Client: The target is a Rho termination factor-like protein from Phyllobacteriaceae: MKVTNISKALQGVNGKSGRVFIRPGDTKEVEFDDVGLNQAKRLTKLLSIEKGDAGAAPEGGGVKTAAEVLAMADNSDIPFMSFKSAASKLLGERTPAKKDEIVTALMELATNP

My starting antibody Fv is: VH: QVQLQQSGPELVRPGVSVKISCKGSGYTSRLSLIHWVKQSHAKSLEWIGVFNMYDGKINYNQKFKGRATMTVDKSSSTAYMELARLTSEDSAIYYCARFDVDTERAEAYWYWGQGTSVTVSS VL: DIVLTQSPASLAVSLGQRATISCRASESVLLNGKSQLNWFQQKPGQPPKLLISAVSNLESGVPARFIGSGSGTDFSLNIHPVEEDDTAMYFCQQSTFFTMTFGGGTKLEIK

Backbone model:
């Protein structure tokens, strides 16, 4: 199960192997028994719990390459804000506001695949 | 496989210009960069500049700014680099290199031309 | 401007032995947790060819005997075992948003 702390404070959940602490905005993989899962489910305003959904870890894993993000720009089914969010994970604080400028920045980044 | 075909060898006098062509397939991709690179007979590589096919912007190495002019003719899929006021120090092999982003495969590729020899002789 | 300093300028290695080529950057080439340092091979009479991207990622079709490593400002290319076909110039290279920078090159010869 993937557990994301959507609150502004440190949260703890009871996994099979012990208590797991999750920092604000972080996602961790937690194995639950039935009791631990039920306890975690009661905290729906503080935690987001997903199973089998391949949601990417925010900062550490599943980051798309520059070429993969550029492919999103050509896909009309993908909203601009989804494209910009993916781009900002690669470009950081330098992420431009305009689509064309984001594309140019990603092209330069992609030269180092 | 894409290949870039550059124009043939040039033997020129000092003070003139040379214009090198680089013809390739696939200039239909909007997400392409065209680089030009100089390789002297000391084998060192020196970047001349880049033409961004997406936004039409050009960035030159400061050493070549004002002497190098990069253009693209999209109808013929041909890139050009013109170098003015040649001296013996400009005798070199000049490469075009194309960087393409293939959005269908989500991959990026480099393609290099075969090089164009320029000899500046008195 | 980032300066890339390669050493040695020339290297002669016996078949089957190890070749080591160093590249030092004048400042950090780190972007989003990845060092933007590449290795190119240029065989005689051919244009340069990308071997390794982002320090250690082998390009398609490149043999596993090519090993890139390093961090911070110090990087290396190791070739082991060296084969006859490895006679070439080797360049480290980095790209920033608007420029390309190459090392001075290392000529590898097989004894």
């Amino acid at each position: 199960m993937k557990v994301t702390n959507i609150s502004k404070a440190l949260q703890g959940v009871n996994g099979k192997s012990g208590r797991v602490f999750i920092r604000p905005g972080d996602t961790k993989e937690v194995e639950f028994d039935d009791v631990g899962l039920n306890q975690a489910k009661r905290l729906t305003k503080l935690l987001s719990i997903e199973k089998g959904d391949a949601g990417a870890a925010p900062e550490g894993g599943g980051v798309k390459t520059a070429a993969e993000v550029l492919a999103m720009a050509d896909n009309s089914d993908i909203p601009f804000m989804s494209f910009k969010s993916a781009a900002s994970k690669l470009l950081g604080e330098r992420t431009p506001a305009k689509k064309d400028e984001i594309v140019t920045a990603l092209m330069e980044l992609a030269t180092n695949p | 496989q894409v290949q870039l075909q550059q124009s043939g060898p040039e033997l020129v006098r000092p003070g003139v210009s040379v214009k090198i062509s680089c013809k390739g397939s696939g200039y239909t991709s909007r997400l392409s960069l065209i680089h030009w690179v100089k390789q002297s007979h000391a084998k060192s590589l020196e970047w001349i500049g880049v033409f961004n096919m997406y936004d039409g912007k050009i960035n030159y190495n400061q050493k070549f700014k004002g002497r190098a002019t990069m253009t693209v003719d999209k109808s013929s899929s041909t890139a050009y680099m013109e170098l003015a006021r040649l001296t013996s120090e400009d005798s070199a092999i000049y490469y075009c290199a194309r960087f393409d982003v293939d959005t269908e495969r989500a991959e990026a590729y480099w393609y290099w031309g075969q090089g164009t020899s320029v000899t500046v002789s008195s | 401007d980032i300066v890339l300093t390669q050493s040695p300028a020339s290297l002669a290695v016996s078949l089957g032995q190890r070749a080591t080529i160093s590249c030092r950057a004048s400042e950090s080439v780190l972007l989003n947790g990845k060092s933007q340092l590449n290795w190119f091979q240029q065989k005689p009479g051919q244009p340069p060819k990308l071997l390794i991207s982002a320090v250690s990622n082998l390009e398609s079709g490149v043999p596993a005997r090519f090993i890139g490593s390093g961090s911070g400002t110090d990087f290396s290319l190791n070739i082991h075992p060296v084969e006859e076909d490895d006679t070439a110039m080797y360049f480290c290279q980095q790209s920033t948003f608007f420029t390309m920078t190459f090392g001075g090159g290392t000529k590898l010869e097989i004894k």

How does it sit?

Consultant: It lies across the target's helical C-terminal region. Numbering sequentially along each chain, heavy chain (HC) loops cover target Leu70, Val103 and Met107 and hydrogen-bond to Asp74, Asp100 and Thr104. The light chain (LC) meets target Leu90, Glu108, Leu109, Asn112 and Pro113. All structures and binding effects here are computed and would need experimental confirmation. Each round is compared with the incumbent, the best design so far.

Client: LC Ser53 touches target Pro113, and LC Phe98 touches Glu108. Say what Ser53 to Arg with Phe98 to Ile does to the interaction.

Consultant: Nothing notable; the predicted interaction holds, and the incumbent stays. Both new side chains keep the same partners, apparently adding little.

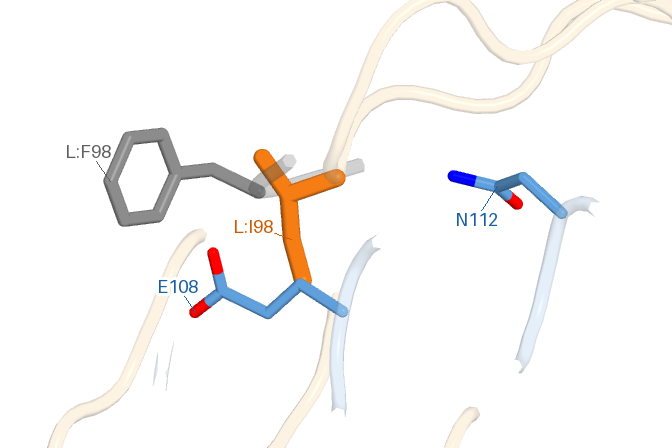
LC Phe98 to Ile near target Glu108 and Asn112, with the old side chain gray, the new one orange and target residues blue. Throughout, dashed lines are the polar contacts of just the one model drawn; the description keeps to bonds found in a majority of the models.

Client: HC Leu31 rests on target Leu70 and Met107, and LC Leu31 on Leu109. How does binding shift, if at all, with HC Leu31 to Tyr and LC Leu31 to Phe?

Consultant: Predicted binding shifts upward, making this the incumbent. HC Tyr31 keeps both contacts, adds target Val103 and hydrogen-bonds to Asp74, while LC Phe31 stays on Leu109. Larger rings probably cover these hydrophobic surfaces better, though either replacement could be responsible.

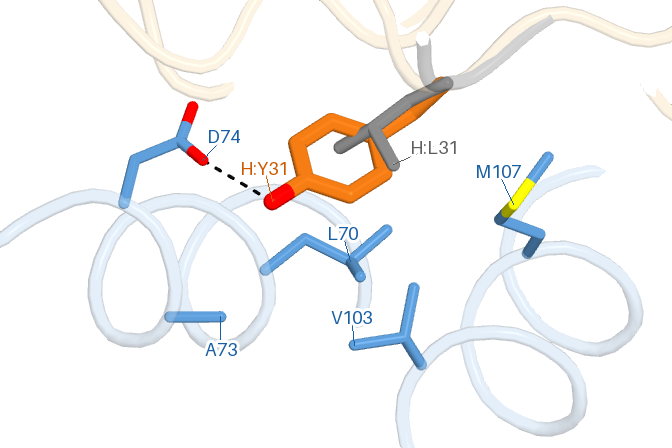
HC Leu31 to Tyr among target Leu70, Asp74, Val103 and Met107.

Client: Is replacing that HC Tyr31 with Val, plus HC Trp110, which lies against target Thr111, with Phe, predicted to strengthen or weaken binding?

Consultant: Predicted to weaken it. No reliable pose emerges, so the new contacts are unknown. Valine may be too short to span the tyrosine's patch.

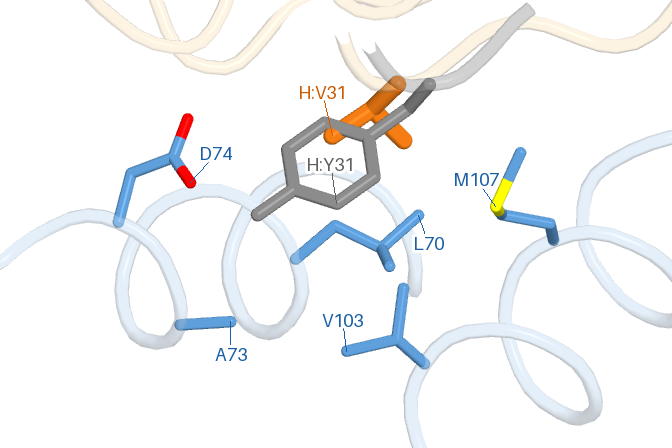
HC Tyr31 to Val beside target Leu70, Asp74, Val103 and Met107.

Client: HC Ser32 grazes target Met107, and LC Phe98 now covers Thr104, Met107 and Glu108. Is the interaction likely to be reinforced by Ser32 to Pro with Phe98 to Ile?

Consultant: No, likely undermined, and the pose is again uncertain. Ile98 is tolerated in the first round, so proline may distort the HC loop, although Phe98 now has more contacts to lose.

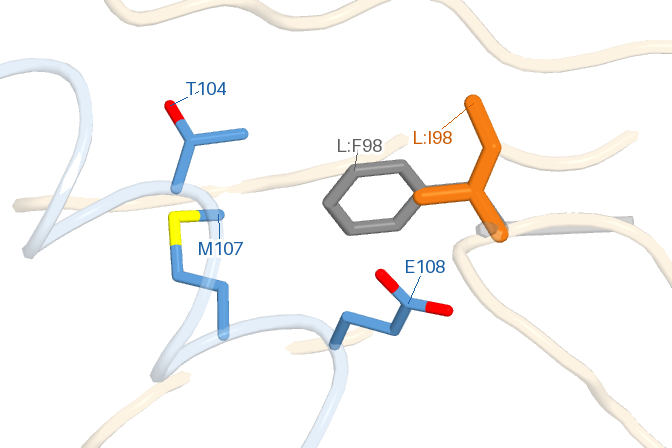
LC Phe98 to Ile near target Thr104, Met107 and Glu108, with the variant laid onto the earlier pose.

Client: HC Thr103 touches target Leu70 and Ala71 and hydrogen-bonds to Asp74. What does Thr103 to Ser do, together with LC Phe98 to Asn at that three-residue patch?

Consultant: It loosens the modelled interaction. Ser103 keeps the hydrogen bond but loses target Leu70, and Asn98 reaches only Glu108. Both give up nonpolar surface, the likely cost.

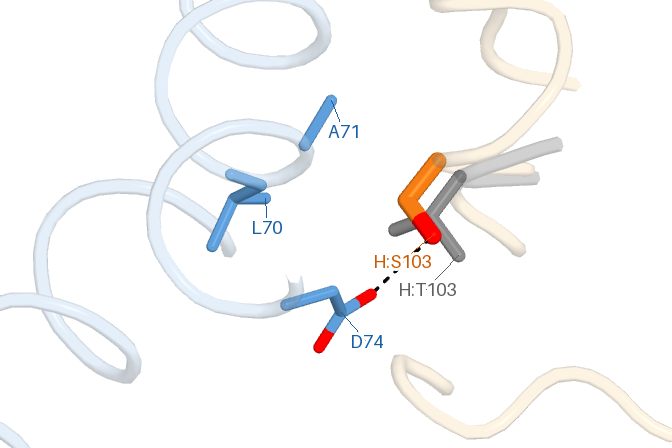
HC Thr103 to Ser beside target Leu70, Ala71 and Asp74, with the old binder laid onto the new pose.

Client: HC Tyr54 hydrogen-bonds to target Asp100 and covers Val103 and Met107, while HC Tyr31 bonds to Asp74. Can you tell me how binding shifts with Tyr31 to Phe and Tyr54 to Met?

Consultant: It doesn't shift appreciably in the prediction, so the incumbent stands. Both hydrogen bonds go, but Phe31 retains its packing, and Met54 joins HC Phe99 and Val101 on target Met107. The ring at HC 31 seems to matter more than its hydroxyl.

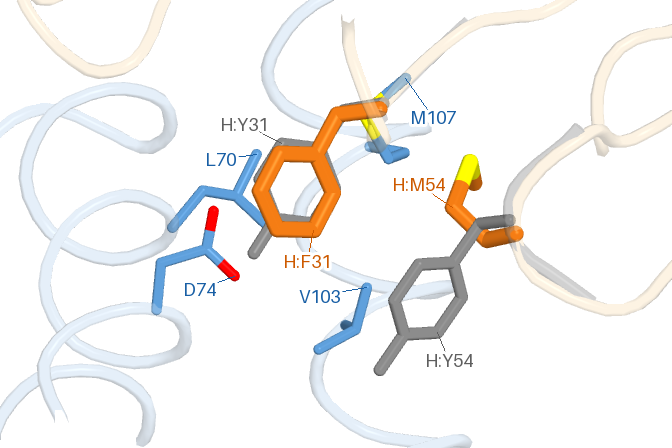
HC Tyr31 to Phe and Tyr54 to Met near target Leu70, Asp74, Val103 and Met107, with the old binder laid onto the new pose.

Client: HC Glu104 has no steady partner, and LC Asn32 hydrogen-bonds to target Leu90's backbone. Do Glu104 to Leu and Asn32 to Tyr strengthen or weaken binding?

Consultant: They are predicted to strengthen it, and both carry forward. The pose moves, with Tyr32 settling against target Leu91, Arg94 and Ala105. Leu104 meets target Asp34 and Leu37, its backbone bonds to Lys41, and HC Arg105 forms a salt bridge with Asp34. Broader burial on both sides plausibly explains the gain.

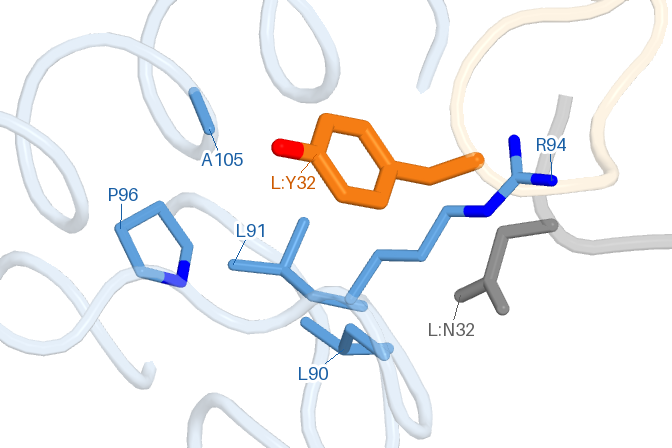
LC Asn32 to Tyr near target Leu90, Leu91, Arg94 and Ala105, with the old binder laid onto the new pose.

Client: LC Ser95 only brushes target Glu108, Thr111 and Asn112. Is the interaction reinforced by Ser95 to Arg, with HC Trp110, still against Thr111, changed to Phe?

Consultant: No, likely left as is, and neither is kept. Arg95 gains a salt bridge with target Glu108 and a hydrogen bond to Thr111, while Phe110 loses steady contact. The effects may cancel.

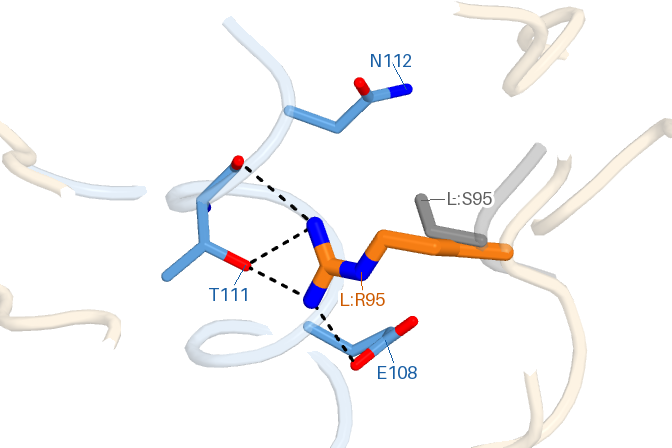
LC Ser95 to Arg beside target Glu108, Thr111 and Asn112.

Client: HC Tyr54 still meets target Asp100, Val103 and Met107, and LC Tyr32 meets Leu91, Arg94 and Ala105. Say what Tyr54 to Val with Tyr32 to Phe does.

Consultant: It loosens the computed interaction. Phe32 keeps its partners, whereas Val54 touches only target Met107. Yet Met54 has that same lone contact in a tolerated pair, so contacts don't fully explain this.

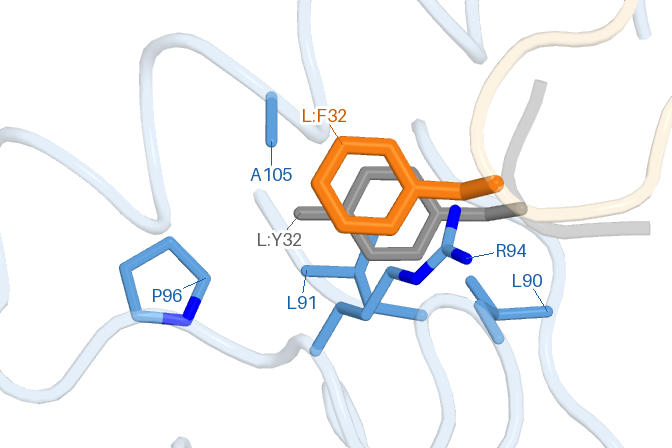
LC Tyr32 to Phe near target Leu91, Arg94 and Ala105.

Client: LC Gln36 hydrogen-bonds to target Asn112, and HC Tyr31 spans Leu70, Asp74, Val103 and Met107. How does binding shift with Gln36 to Glu and Tyr31 to Thr?

Consultant: Predicted binding shifts sharply downward. Thr31 retains only target Met107. Glu36 still bonds to Asn112 but puts a negative charge beside target Glu108, so repulsion probably compounds the lost packing.

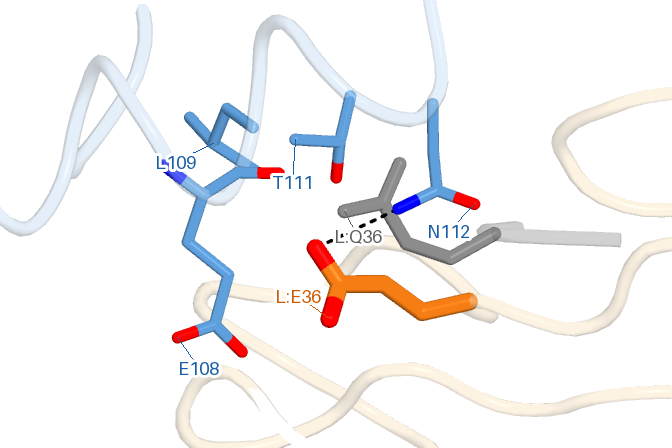
LC Gln36 to Glu beside target Glu108 and Asn112.

Client: LC Phe31 now covers target Ala105, Glu108 and Leu109, next to LC Tyr32 on Leu91 and Arg94. Do Phe31 to Leu and Tyr32 to Asn strengthen or weaken binding?

Consultant: They are predicted to weaken it. Both restored starting residues merely skim the target, and LC hydrogen bonds to Asn112 and Pro113 disappear. The two rings together appear to anchor this loop.

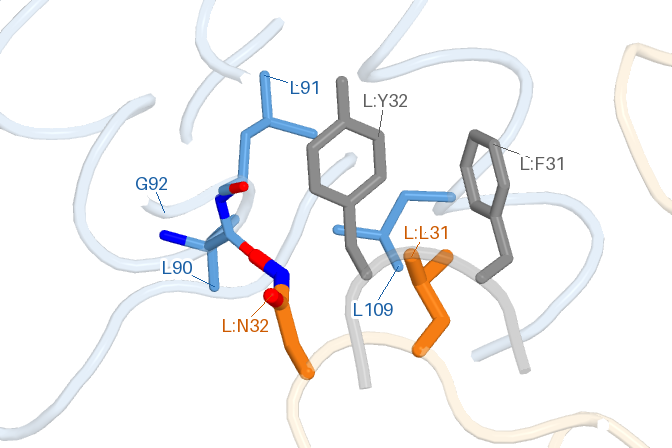
LC Tyr32 to Asn and Phe31 to Leu near target Leu90, Leu91 and Leu109, with the old binder laid onto the new pose.

Client: With HC Tyr31 bonded to target Asp74 and LC Gln36 to Asn112, would Tyr31 to Arg and Gln36 to Leu reinforce the interaction?

Consultant: No, they likely undermine it. Arg31 forms a salt bridge with target Asp74 but abandons Leu70 and Val103, and HC Tyr54 loses some packing. Leu36 touches Glu108 and Asn112 without hydrogen bonding. The charge pair apparently cannot offset these losses.

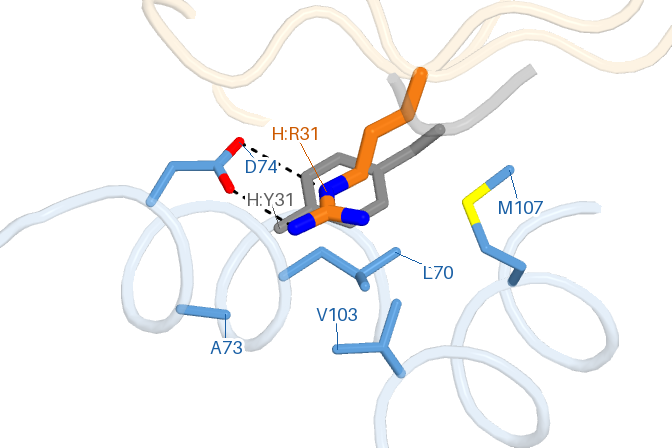
HC Tyr31 to Arg among target Leu70, Asp74, Val103 and Met107.

Client: HC Arg30 has a salt bridge with target Asp74, and HC Glu107 grazes Lys51 and Ala67. What do Arg30 to His and Glu107 to Lys do?

Consultant: Nothing notable; predicted binding holds, as does the incumbent. Both new residues make only glancing contact, and the salt bridges to target Asp74 and Asp34 vanish, suggesting these contribute little.

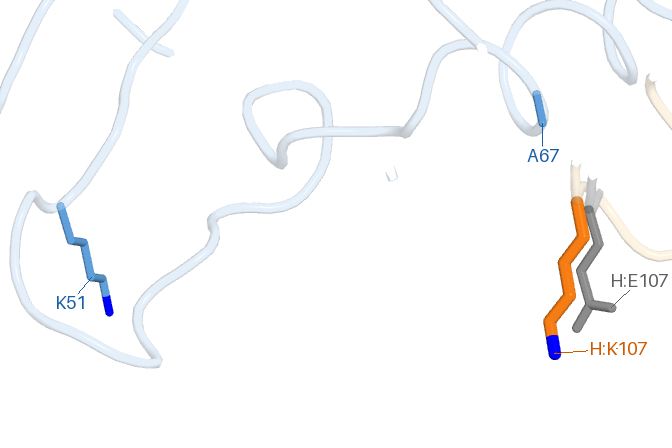
HC Glu107 to Lys near target Lys51 and Ala67.

Client: LC Lys34 brushes target Leu109, and LC Gln36 bonds to Asn112. Does binding shift with Lys34 to Ile and Gln36 to Phe?

Consultant: It shifts downward in the model. Phe36 lies against target Glu108, Leu109 and Asn112, while Ile34 hardly engages. LC Phe31 loses Ala105 and Leu109, and LC Tyr32 loses Arg94, so the pair may unsettle the loop.

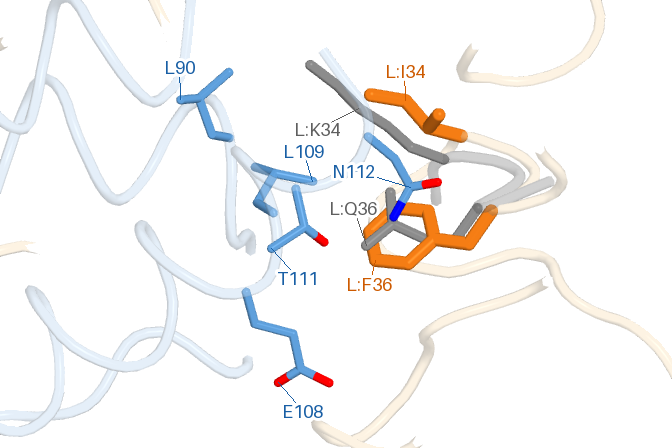
LC Gln36 to Phe and Lys34 to Ile near target Glu108, Leu109 and Asn112.

Client: HC Ala106 touches target Glu68 and bonds through its backbone to Lys51. Is Ala106 to Gly, with LC Phe31 to Leu over Ala105, Glu108 and Leu109, predicted to strengthen or weaken binding?

Consultant: Predicted to weaken it. Gly106 loses the bond and makes only faint contact, and Leu31 keeps just target Glu108. Less packing and a more flexible HC loop could both contribute.

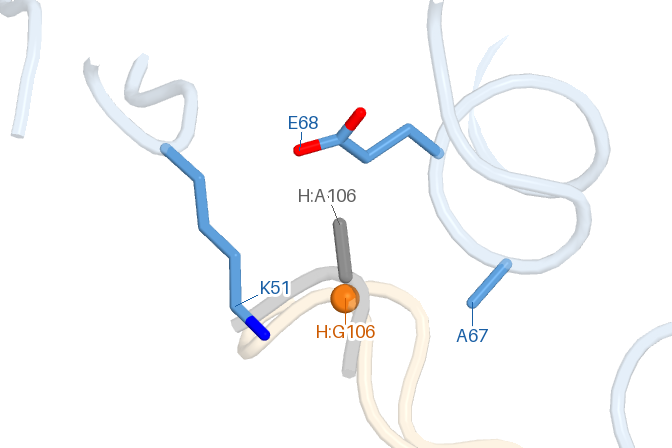
HC Ala106 to Gly near target Lys51, Ala67 and Glu68.

Client: LC Gln36 bonds to target Asn112, which LC Ser95 only brushes, along with Glu108 and Thr111. Is the interaction reinforced by Gln36 to Phe with Ser95 to Asn?

Consultant: Yes, likely reinforced, giving a new incumbent. Phe36 rests on target Glu108 and Asn112, and Asn95 hydrogen-bonds to Thr111 and Asn112, although LC Phe31 loses contacts. Asn95 may take over the glutamine's polar role, which would explain why Phe36 fares differently than with Ile34.

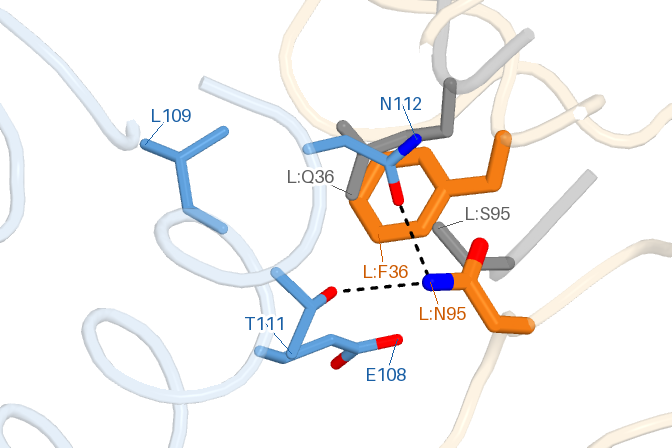
LC Gln36 to Phe and Ser95 to Asn beside target Glu108, Thr111 and Asn112.

Client: HC Ala108 skims target Ala110, and LC Phe97 bonds through its backbone to Glu108. Say what Ala108 to Pro with Phe97 to Gly does.

Consultant: It tightens the predicted interaction, and both are kept. Pro108 nestles against target Ala110 and Pro113, and Gly97 preserves the bond, which needs no side chain. HC Trp110 gains a bond to Thr111's backbone, and LC Phe31 regains Ala105 and Glu108. Proline may also steady its loop.

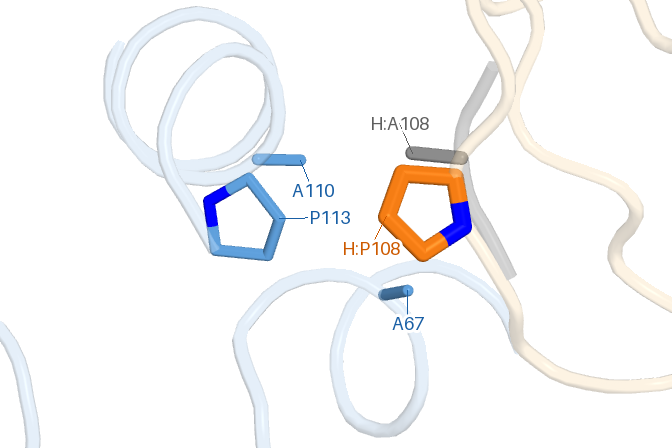
HC Ala108 to Pro near target Ala110 and Pro113.

Client: Which design is best overall, and what does this target want?

Consultant: That last incumbent, with a confidently modelled interface and far better predicted binding than the start: VH: QVQLQQSGPELVRPGVSVKISCKGSGYTSRYSLIHWVKQSHAKSLEWIGVFNMYDGKINYNQKFKGRATMTVDKSSSTAYMELARLTSEDSAIYYCARFDVDTLRAEPYWYWGQGTSVTVSS VL: DIVLTQSPASLAVSLGQRATISCRASESVLFYGKSFLNWFQQKPGQPPKLLISAVSNLESGVPARFIGSGSGTDFSLNIHPVEEDDTAMYFCQQNTGFTMTFGGGTKLEIK

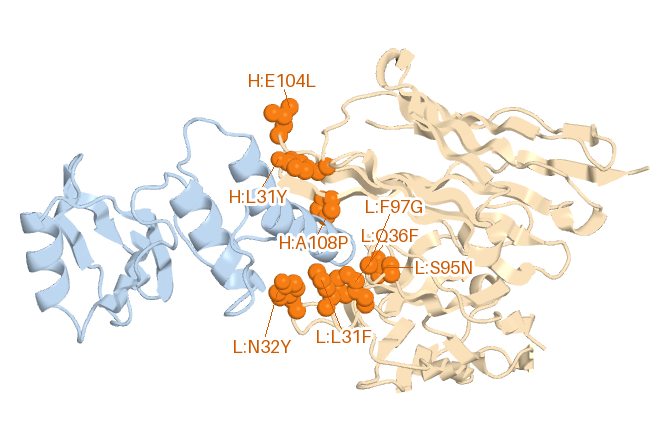
The final complex, with the target pale blue, the binder pale orange and side chains differing from the start as orange spheres.

Consultant: It carries HC Tyr31, Leu104 and Pro108, and LC Phe31, Tyr32, Phe36, Asn95 and Gly97. All arrive in pairs, so individual credit is uncertain, and Leu104's contacts don't persist in the final model.

The predictions favor aromatic rings over hydrophobic patches: HC 31 across target Leu70, Val103 and Met107, supported by HC Tyr54; LC 31 and 32 over Leu91, Arg94, Ala105 and Leu109; and LC 98 over Thr104 and Met107. At the target's C-terminal end, they favor LC Asn95 bonding to Thr111 and Asn112, paired with LC Phe36, and HC Pro108 against Ala110 and Pro113. They argue against shrinking those rings, trading packing for salt bridges, or placing a negative charge beside target Glu108.